# Mutating a minibinder against a SIS domain protein

The target is a SIS domain-containing protein from Lactobacillus helveticus.

Target sequence: MLAAKRVYLFGVGHSGESAKDYEKTWLRIGLVAHAETDPHLQVQIATLLGEGDVVIGLSLSGHTRDTYDSLELAKDNGAKIITISNDLNSPISQLGDARLQTAVGEFINIGSVSGQVSQLYLCDVLA

Starting binder sequence: NKEEKKKKLIREANLAIIGYAVIKAIPILLSDDDEDKEEKLEEIQKEVNKMQKEAEEAIEKAFN

Structure prediction before any mutation:
């Protein structure tokens, strides 16, 4: 099913809490993604990742420095980056090989760094 | 509370749809062939749009 060797999900603070929810929900649909919410451990993991690995960065604002640093290191080591944020033009989103936009709204945006981006906003319901 | 249950179902549906989008995107990103990347992502977008509509309809039906 999945072509990736390993899939990690990075997020801190409120995005870290969301990452754990994503991890659980995604397991039910067959996606095994290991959520890591400690920035120190994220950096250690990023040094071990490389070609064939995928890291999903979750940062609602797109400006979370710890998440940016961890994703940048993983990307530099050859991992592919998928970003989930509220701002496709944020610093974190610019690291993404695929960029998903979530907002208070209804659609998911899927696109690439160099390609045309199809706009789809995901409804992230805040209870 | 019906409103809280409805919001929870909408959130769970959206989390699952995000996961589906990720599952479909991963092989595209790991492929050596970049030629059809945008077209393949657009196809995923169409599937996601359909899934969101179906989920919305199902949730509305359950709470009418």
């Amino acid at each position: 099913m999945l072509a990736a060797k390993r899939v990690y999900l990075f997020g801190v603070g409120h995005s870290g809490e969301s990452a754990k929810d994503y991890e659980k929900t995604w397991l039910r649909i067959g996606l095994v993604a290991h959520a890591e919410t400690d920035p120190h451990l994220q950096v250690q993991i990023a040094t071990l990742l490389g070609e064939g690995d995928v890291v999903i960065g979750l940062s609602l604002s797109g400006h979370t420095r710890d998440t940016y640093d961890s994703l940048e290191l993983a990307k530099d080591n050859g991992a592919k980056i998928i970003t989930i944020s509220n701002d496709l033009n944020s610093p974190i989103s610019q690291l993404g090989d695929a960029r998903l936009q979530t907002a208070v709204g209804e659609f998911i945006n899927i696109g690439s760094v160099s390609g045309q981006v199809s706009q789809l906003y995901l409804c992230d319901v805040l209870a | 509370n019906k409103e809280e249950k409805k919001k929870k179902l909408i959130r769970e549906a959206n989390l699952a749809i995000i996961g589906y989008a990720v599952i479909k995107a991963i092989p595209i990103l790991l492929s050596d062939d970049d030629e059809d990347k945008e077209e393949k992502l657009e196809e995923i977008q169409k599937e996601v749009n359909k899934m969101q509509k179906e989920a919305e309809e199902a949730i509305e039906k359950a709470f009418n």

All structures and effects on binding described here are computed predictions, not laboratory measurements.

## The target-facing side of binder helix 1

How is binding affected by A16V/I18L/L29E in the starting binder, the first parent?

Result: Hardly at all, in the prediction. Binder L18 keeps target Y22, W26 and I84, trading T102 for L100, while binder V16 only grazes the target, as alanine does. Binder E29 keeps target D97 and A98 but loses K80 and I82. The parent stays.

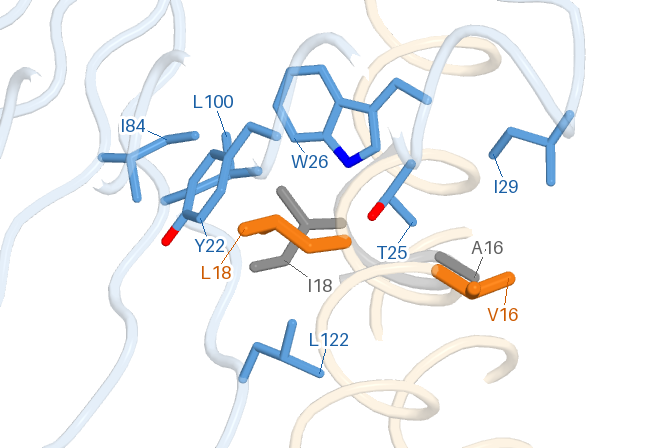
I18L and A16V near target Y22, T25, W26 and I29, with old side chains gray, new ones orange and target residues blue. These views use one predicted model apiece and draw its polar contacts as dashes; the discussion ignores those that don't recur across predictions.

Is binding preserved in the R11Q mutant?

Result: Yes, predicted binding is essentially preserved. The arginine has no stable target contact in this parent and glutamine merely brushes target D124, so little seems at stake. The mutation is not kept.

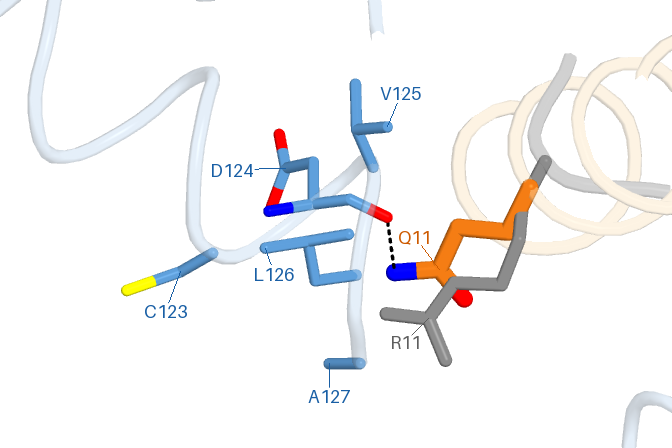
R11Q near target C123 through A127.

Is it true that L30N binds more poorly than the parent?

Result: Yes, it is predicted to. Binder L30 rests against target A3, A4, G52, V54 and K80. Asparagine gives that up for a hydrogen bond to the backbone of target A3, apparently a poor exchange for nonpolar packing.

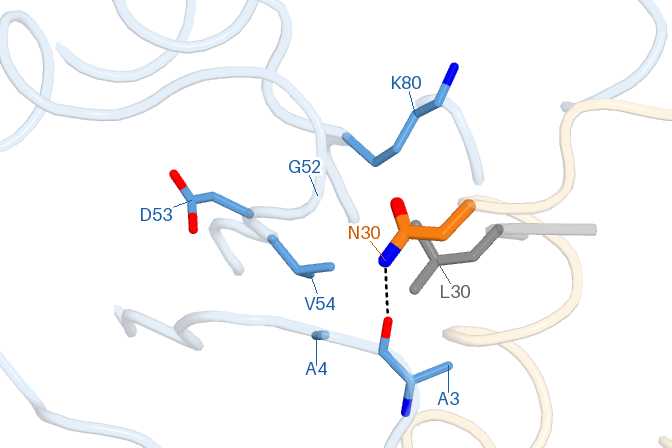
L30N among target A3, A4, G52, V54 and K80.

## The middle of helix 1 and neighboring helix 2

Weaker or stronger: the binder with G19L/P27Q/Q45E?

Result: Weaker, as modelled. Binder L19 presses on target W26 and I29, which glycine only skims, and binder E45 gains a salt bridge to target R99; binder Q27 makes no lasting contact. However, binder L15 loses its backbone hydrogen bond to target W26, and binder V22 and I23 lose target L31 and I29, respectively. Bulk at position 19 may displace the helix, though that mutation is not tested alone.

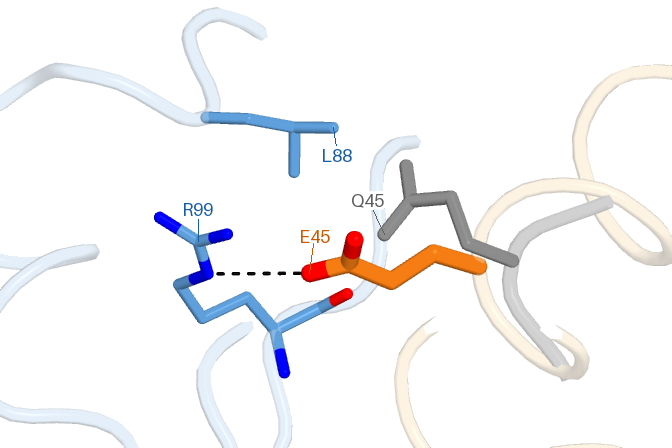
Q45E near target L88 and R99, with the old binder laid onto the new pose.

How is binding affected by G19S/I23M/I44Q?

Result: Negatively, the prediction says, and the binder adopts a different pose. Its S19 gains a hydrogen bond to target W26, its M23 keeps target I29 and L31 but loses L2, and its position 44 stays out of contact. Even serine may crowd position 19, but the mutations cannot be separated.

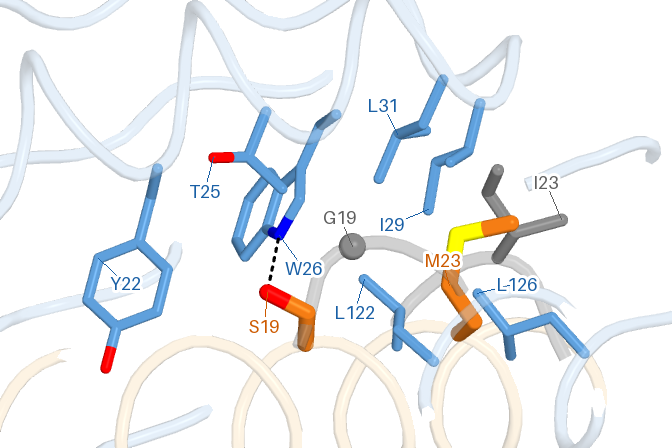
I23M and G19S near target W26, I29 and L31.

Is binding preserved in the Q52L mutant?

Result: No, predicted binding is reduced. Neither side chain touches the target consistently here, and binder I26 gains target A4 as the pose shifts. The contacts do not explain the loss.

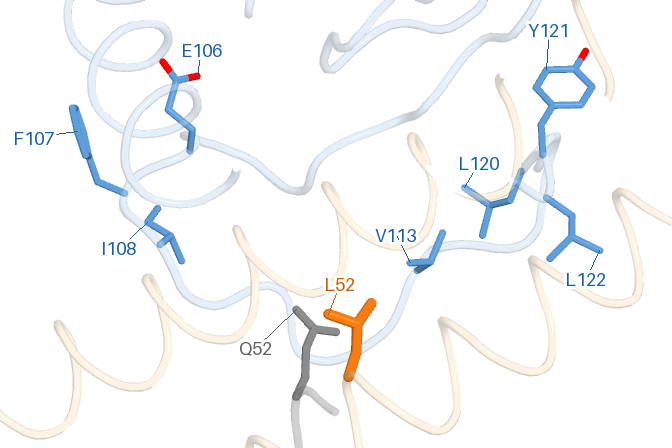
Q52L with target E106, F107, I108 and L122.

## Along helix 1

Does L15M bind more poorly than the parent?

Result: No, it is predicted to bind more strongly, and it becomes the parent. Binder M15 retains leucine's contacts with target Y22 and T25 and the backbone hydrogen bond to target W26, and also reaches target D21. Methionine's longer, flexible, unbranched chain probably follows this target helix better.

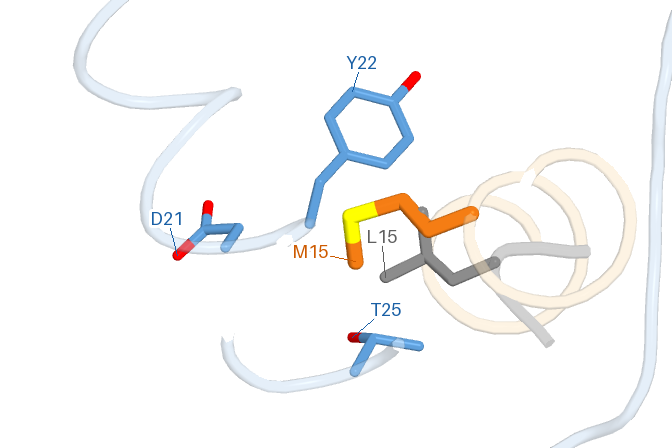
L15M beside target D21, Y22 and T25.

Weaker or stronger: the binder with K6T/G19F/E60F?

Result: Much weaker, by prediction. Binder F19 lies against target W26, I29 and L31, but binder V22 and I23 again lose target L31 and I29. A salt bridge that this parent makes from its R11 to target D21 also breaks. Binder positions 6 and 60 make no stable contact either way, so wedging by the ring at 19 is the likeliest cause.

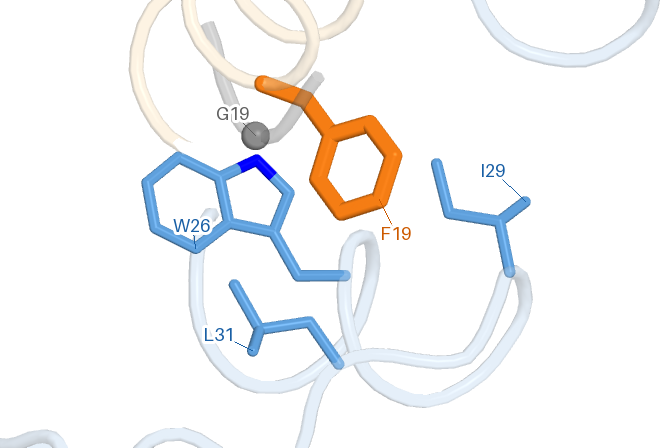
G19F beside target W26, I29 and L31.

How is binding affected by A16L?

Result: It isn't, really, as computed. Leucine turns a glancing contact with target T25 into packing, binder E12 gains a salt bridge to target R28, and binder I18 reaches target T102. These additions bring no clear benefit, and the parent stays.

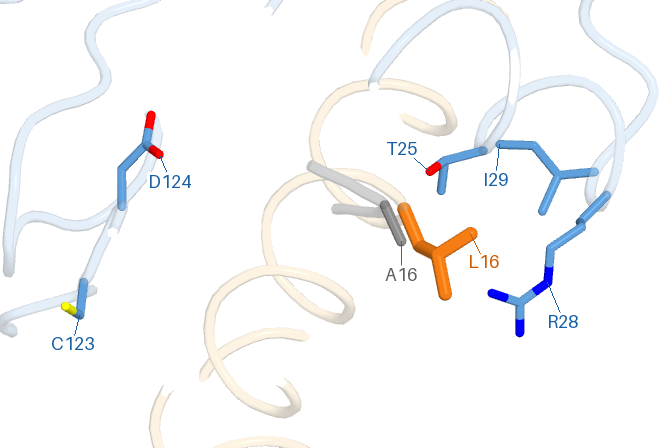
A16L near target T25, R28 and I29.

Is binding preserved in the N14F/A16V/L29Y mutant?

Result: No, predicted binding falls sharply. Binder Y29 hydrogen-bonds to the backbone of target D97 but loses target K80 and I82. Binder F14 loses a faint contact with target C123, and binder V16 remains marginal. The earlier L29E mutant sheds the same packing without harm, so that loss alone does not explain the drop.

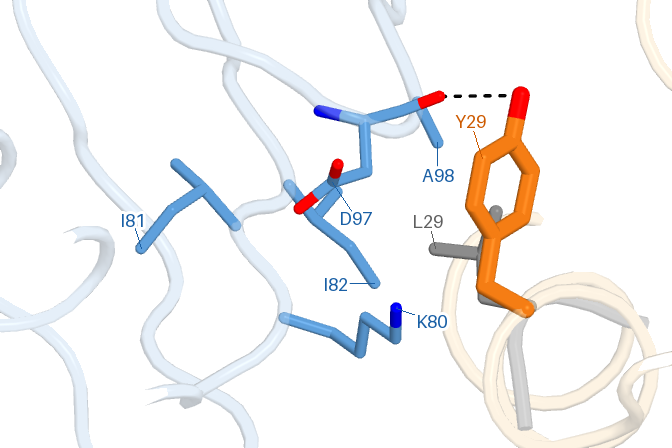
L29Y among target K80, I82, D97 and A98.

Is it true that L9I binds more poorly than the parent?

Result: No, modelled binding is comparable. Neither isomer holds a target contact, which probably makes the swap harmless. It is not kept.

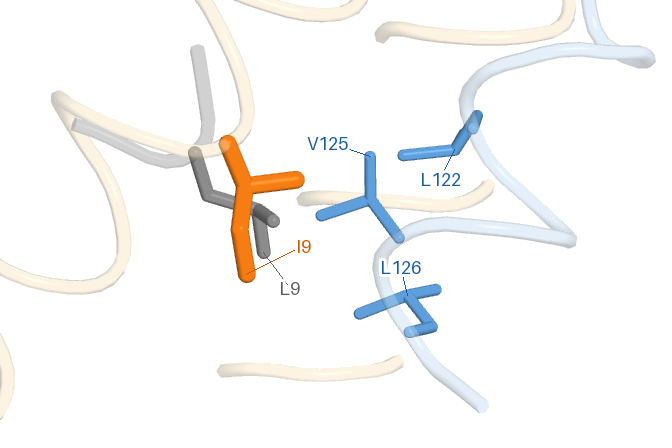
L9I with target L122, V125 and L126.

Weaker or stronger: the binder with I10M/E12I/V22W?

Result: Far weaker, according to the prediction. Binder W22 keeps valine's target partners W26, L31 and I56 and adds V7 and A33, but binder I23 loses target I29 and binder L29 loses target K80. Binder positions 10 and 12 have little or no contact. Tryptophan may overfill this hydrophobic pocket, although its effect is not isolated.

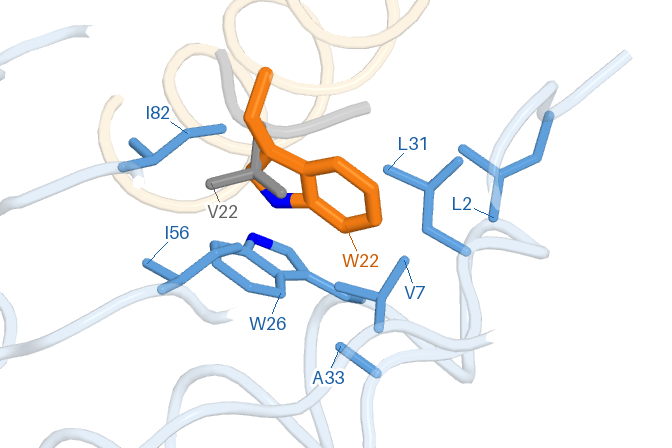
V22W among target V7, W26, L31, A33 and I56.

How is binding affected by I26M?

Result: Very little change is predicted. Methionine keeps target V54 and exchanges target A4 for V7, while binder L30 loses target K80. This nonpolar patch seems to accept either side chain. The parent stays.

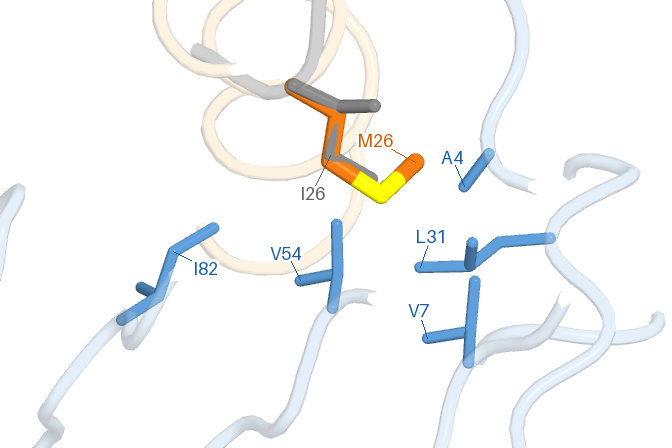
I26M near target A4, V7 and V54.

## The surface shared by both helices

Is binding preserved in the A21K/L30Q/Q52N mutant?

Result: No, it is predicted to be greatly reduced. Binder Q30 hydrogen-bonds to the backbones of target A3 and G52 but retains packing only with A3. Binder K21 leans more fully on target L100, and binder position 52 stays out of contact. The echo of L30N suggests that a polar residue at 30 causes at least part of the loss.

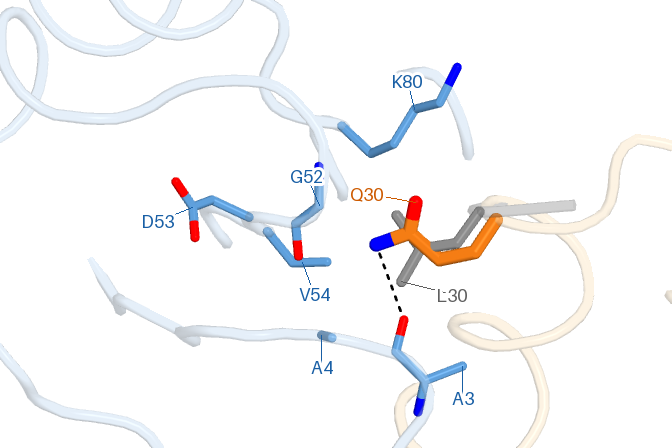
L30Q among target A3, A4, G52 and V54.

Does L9A/V48S/E56R bind more poorly than the parent?

Result: No, it is predicted to bind far more strongly, and it becomes the parent. None of the new side chains holds a target contact: binder position 48 loses a light touch on target L122, and position 56 leaves target I110. Instead the pose shifts, bringing binder I18, Y20 and Q45 against target T102, I29 and L100, respectively. Better seating may explain the gain, but no single mutation can be credited.

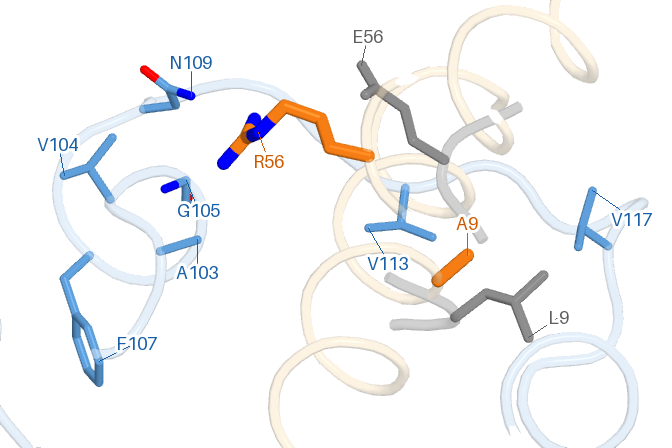
E56R and L9A with target A103, F107, N109 and V113.

Weaker or stronger: the binder with A21V/M51F/A55F?

Result: Much weaker, as modelled. Binder V21 keeps target L100, but neither phenylalanine finds a partner, and methionine's contact with target L126 disappears. Binder I18, Y20 and L41 also lose target T102, I29 and A98, respectively. The combined bulk may unseat the helices.

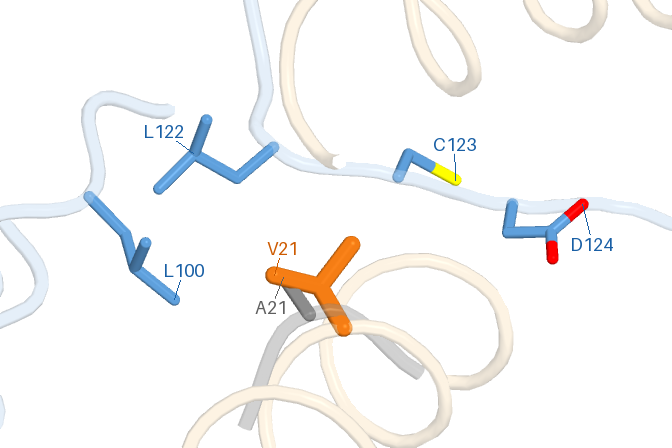
A21V with target L100 and L122.

How is binding affected by R11Q/Y20W/F63Y?

Result: Not appreciably, in the prediction. Binder Q11 gives up the salt bridge to target D21, binder W20 touches target I29 more lightly than tyrosine, and binder position 63 remains unengaged. The salt bridge thus appears dispensable. The parent stays.

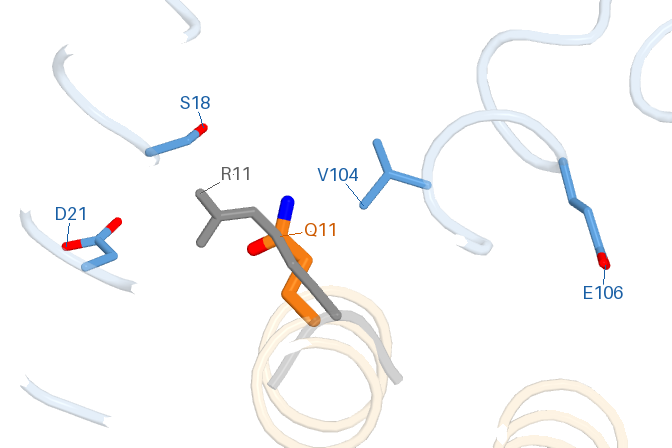
R11Q near target S18 and D21.

Is binding preserved in the F63H mutant?

Result: Yes, computed binding is essentially preserved. Neither ring steadily meets the target, and binder Q45 slips off target L100 at no evident cost. The mutation is not kept.

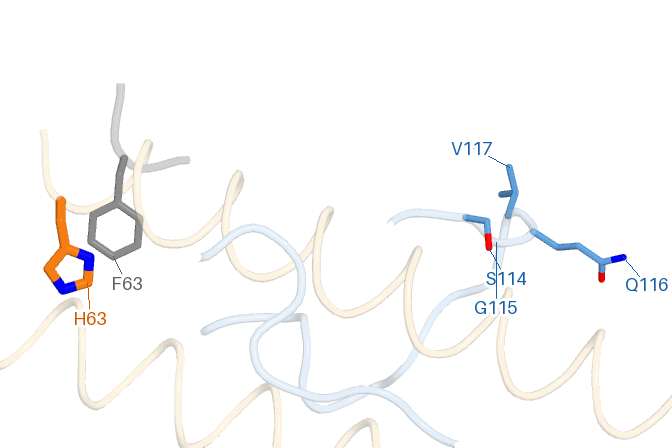
F63H with target S114 through V117.

Is it true that A55K binds more poorly than the parent?

Result: No, expected binding is comparable. Alanine only grazes target L122 and lysine finds no partner, so the charge probably sits in solvent. Target L2 passes from binder I23 to binder L30, which loses target V54. The parent stays.

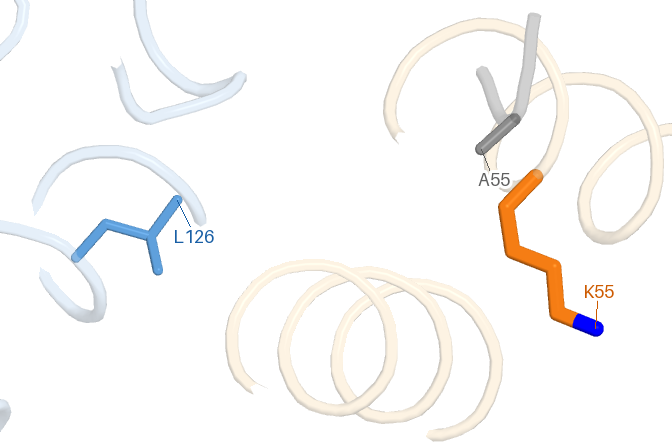
A55K with target L126.

## The whole interface

The best design carries L9A/L15M/V48S/E56R. It is predicted to bind far better than the starting binder, with a confidently modelled interface.

Final sequence: NKEEKKKKAIREANMAIIGYAVIKAIPILLSDDDEDKEEKLEEIQKESNKMQKEAREAIEKAFN

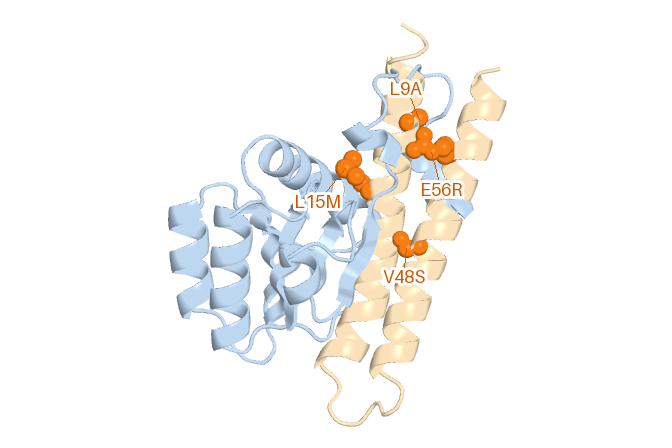
The final complex, with the target pale blue, the binder pale orange and side chains that differ from the start as orange spheres.

What does this target want from a binder?

The predictions favor a mostly aliphatic face on helix 1. Binder M15 lies along target D21, Y22 and T25, where it outperforms leucine. Binder I18, V22 and I23 cover the hydrophobic surface around target Y22, W26, I29 and L31. Binder I26, L29 and L30 extend that face toward target V54, I82 and A3. Position 26 tolerates methionine, while position 30 favors leucine over polar amides.

Helix 2 adds support: binder L41, Q45 and M51 meet target A98, L100 and L126, and binder N49 and Q52 hydrogen-bond to target Q101. Binder A9, S48 and R56 are favored as a set, apparently through the pose they allow.

The predictions also favor keeping binder G19 and avoiding tryptophan at 22 or aromatic rings at 14, 29, 51 and 55, although all of that evidence comes from combined mutations. New hydrogen bonds and salt bridges do not appear to make up for disturbed hydrophobic packing.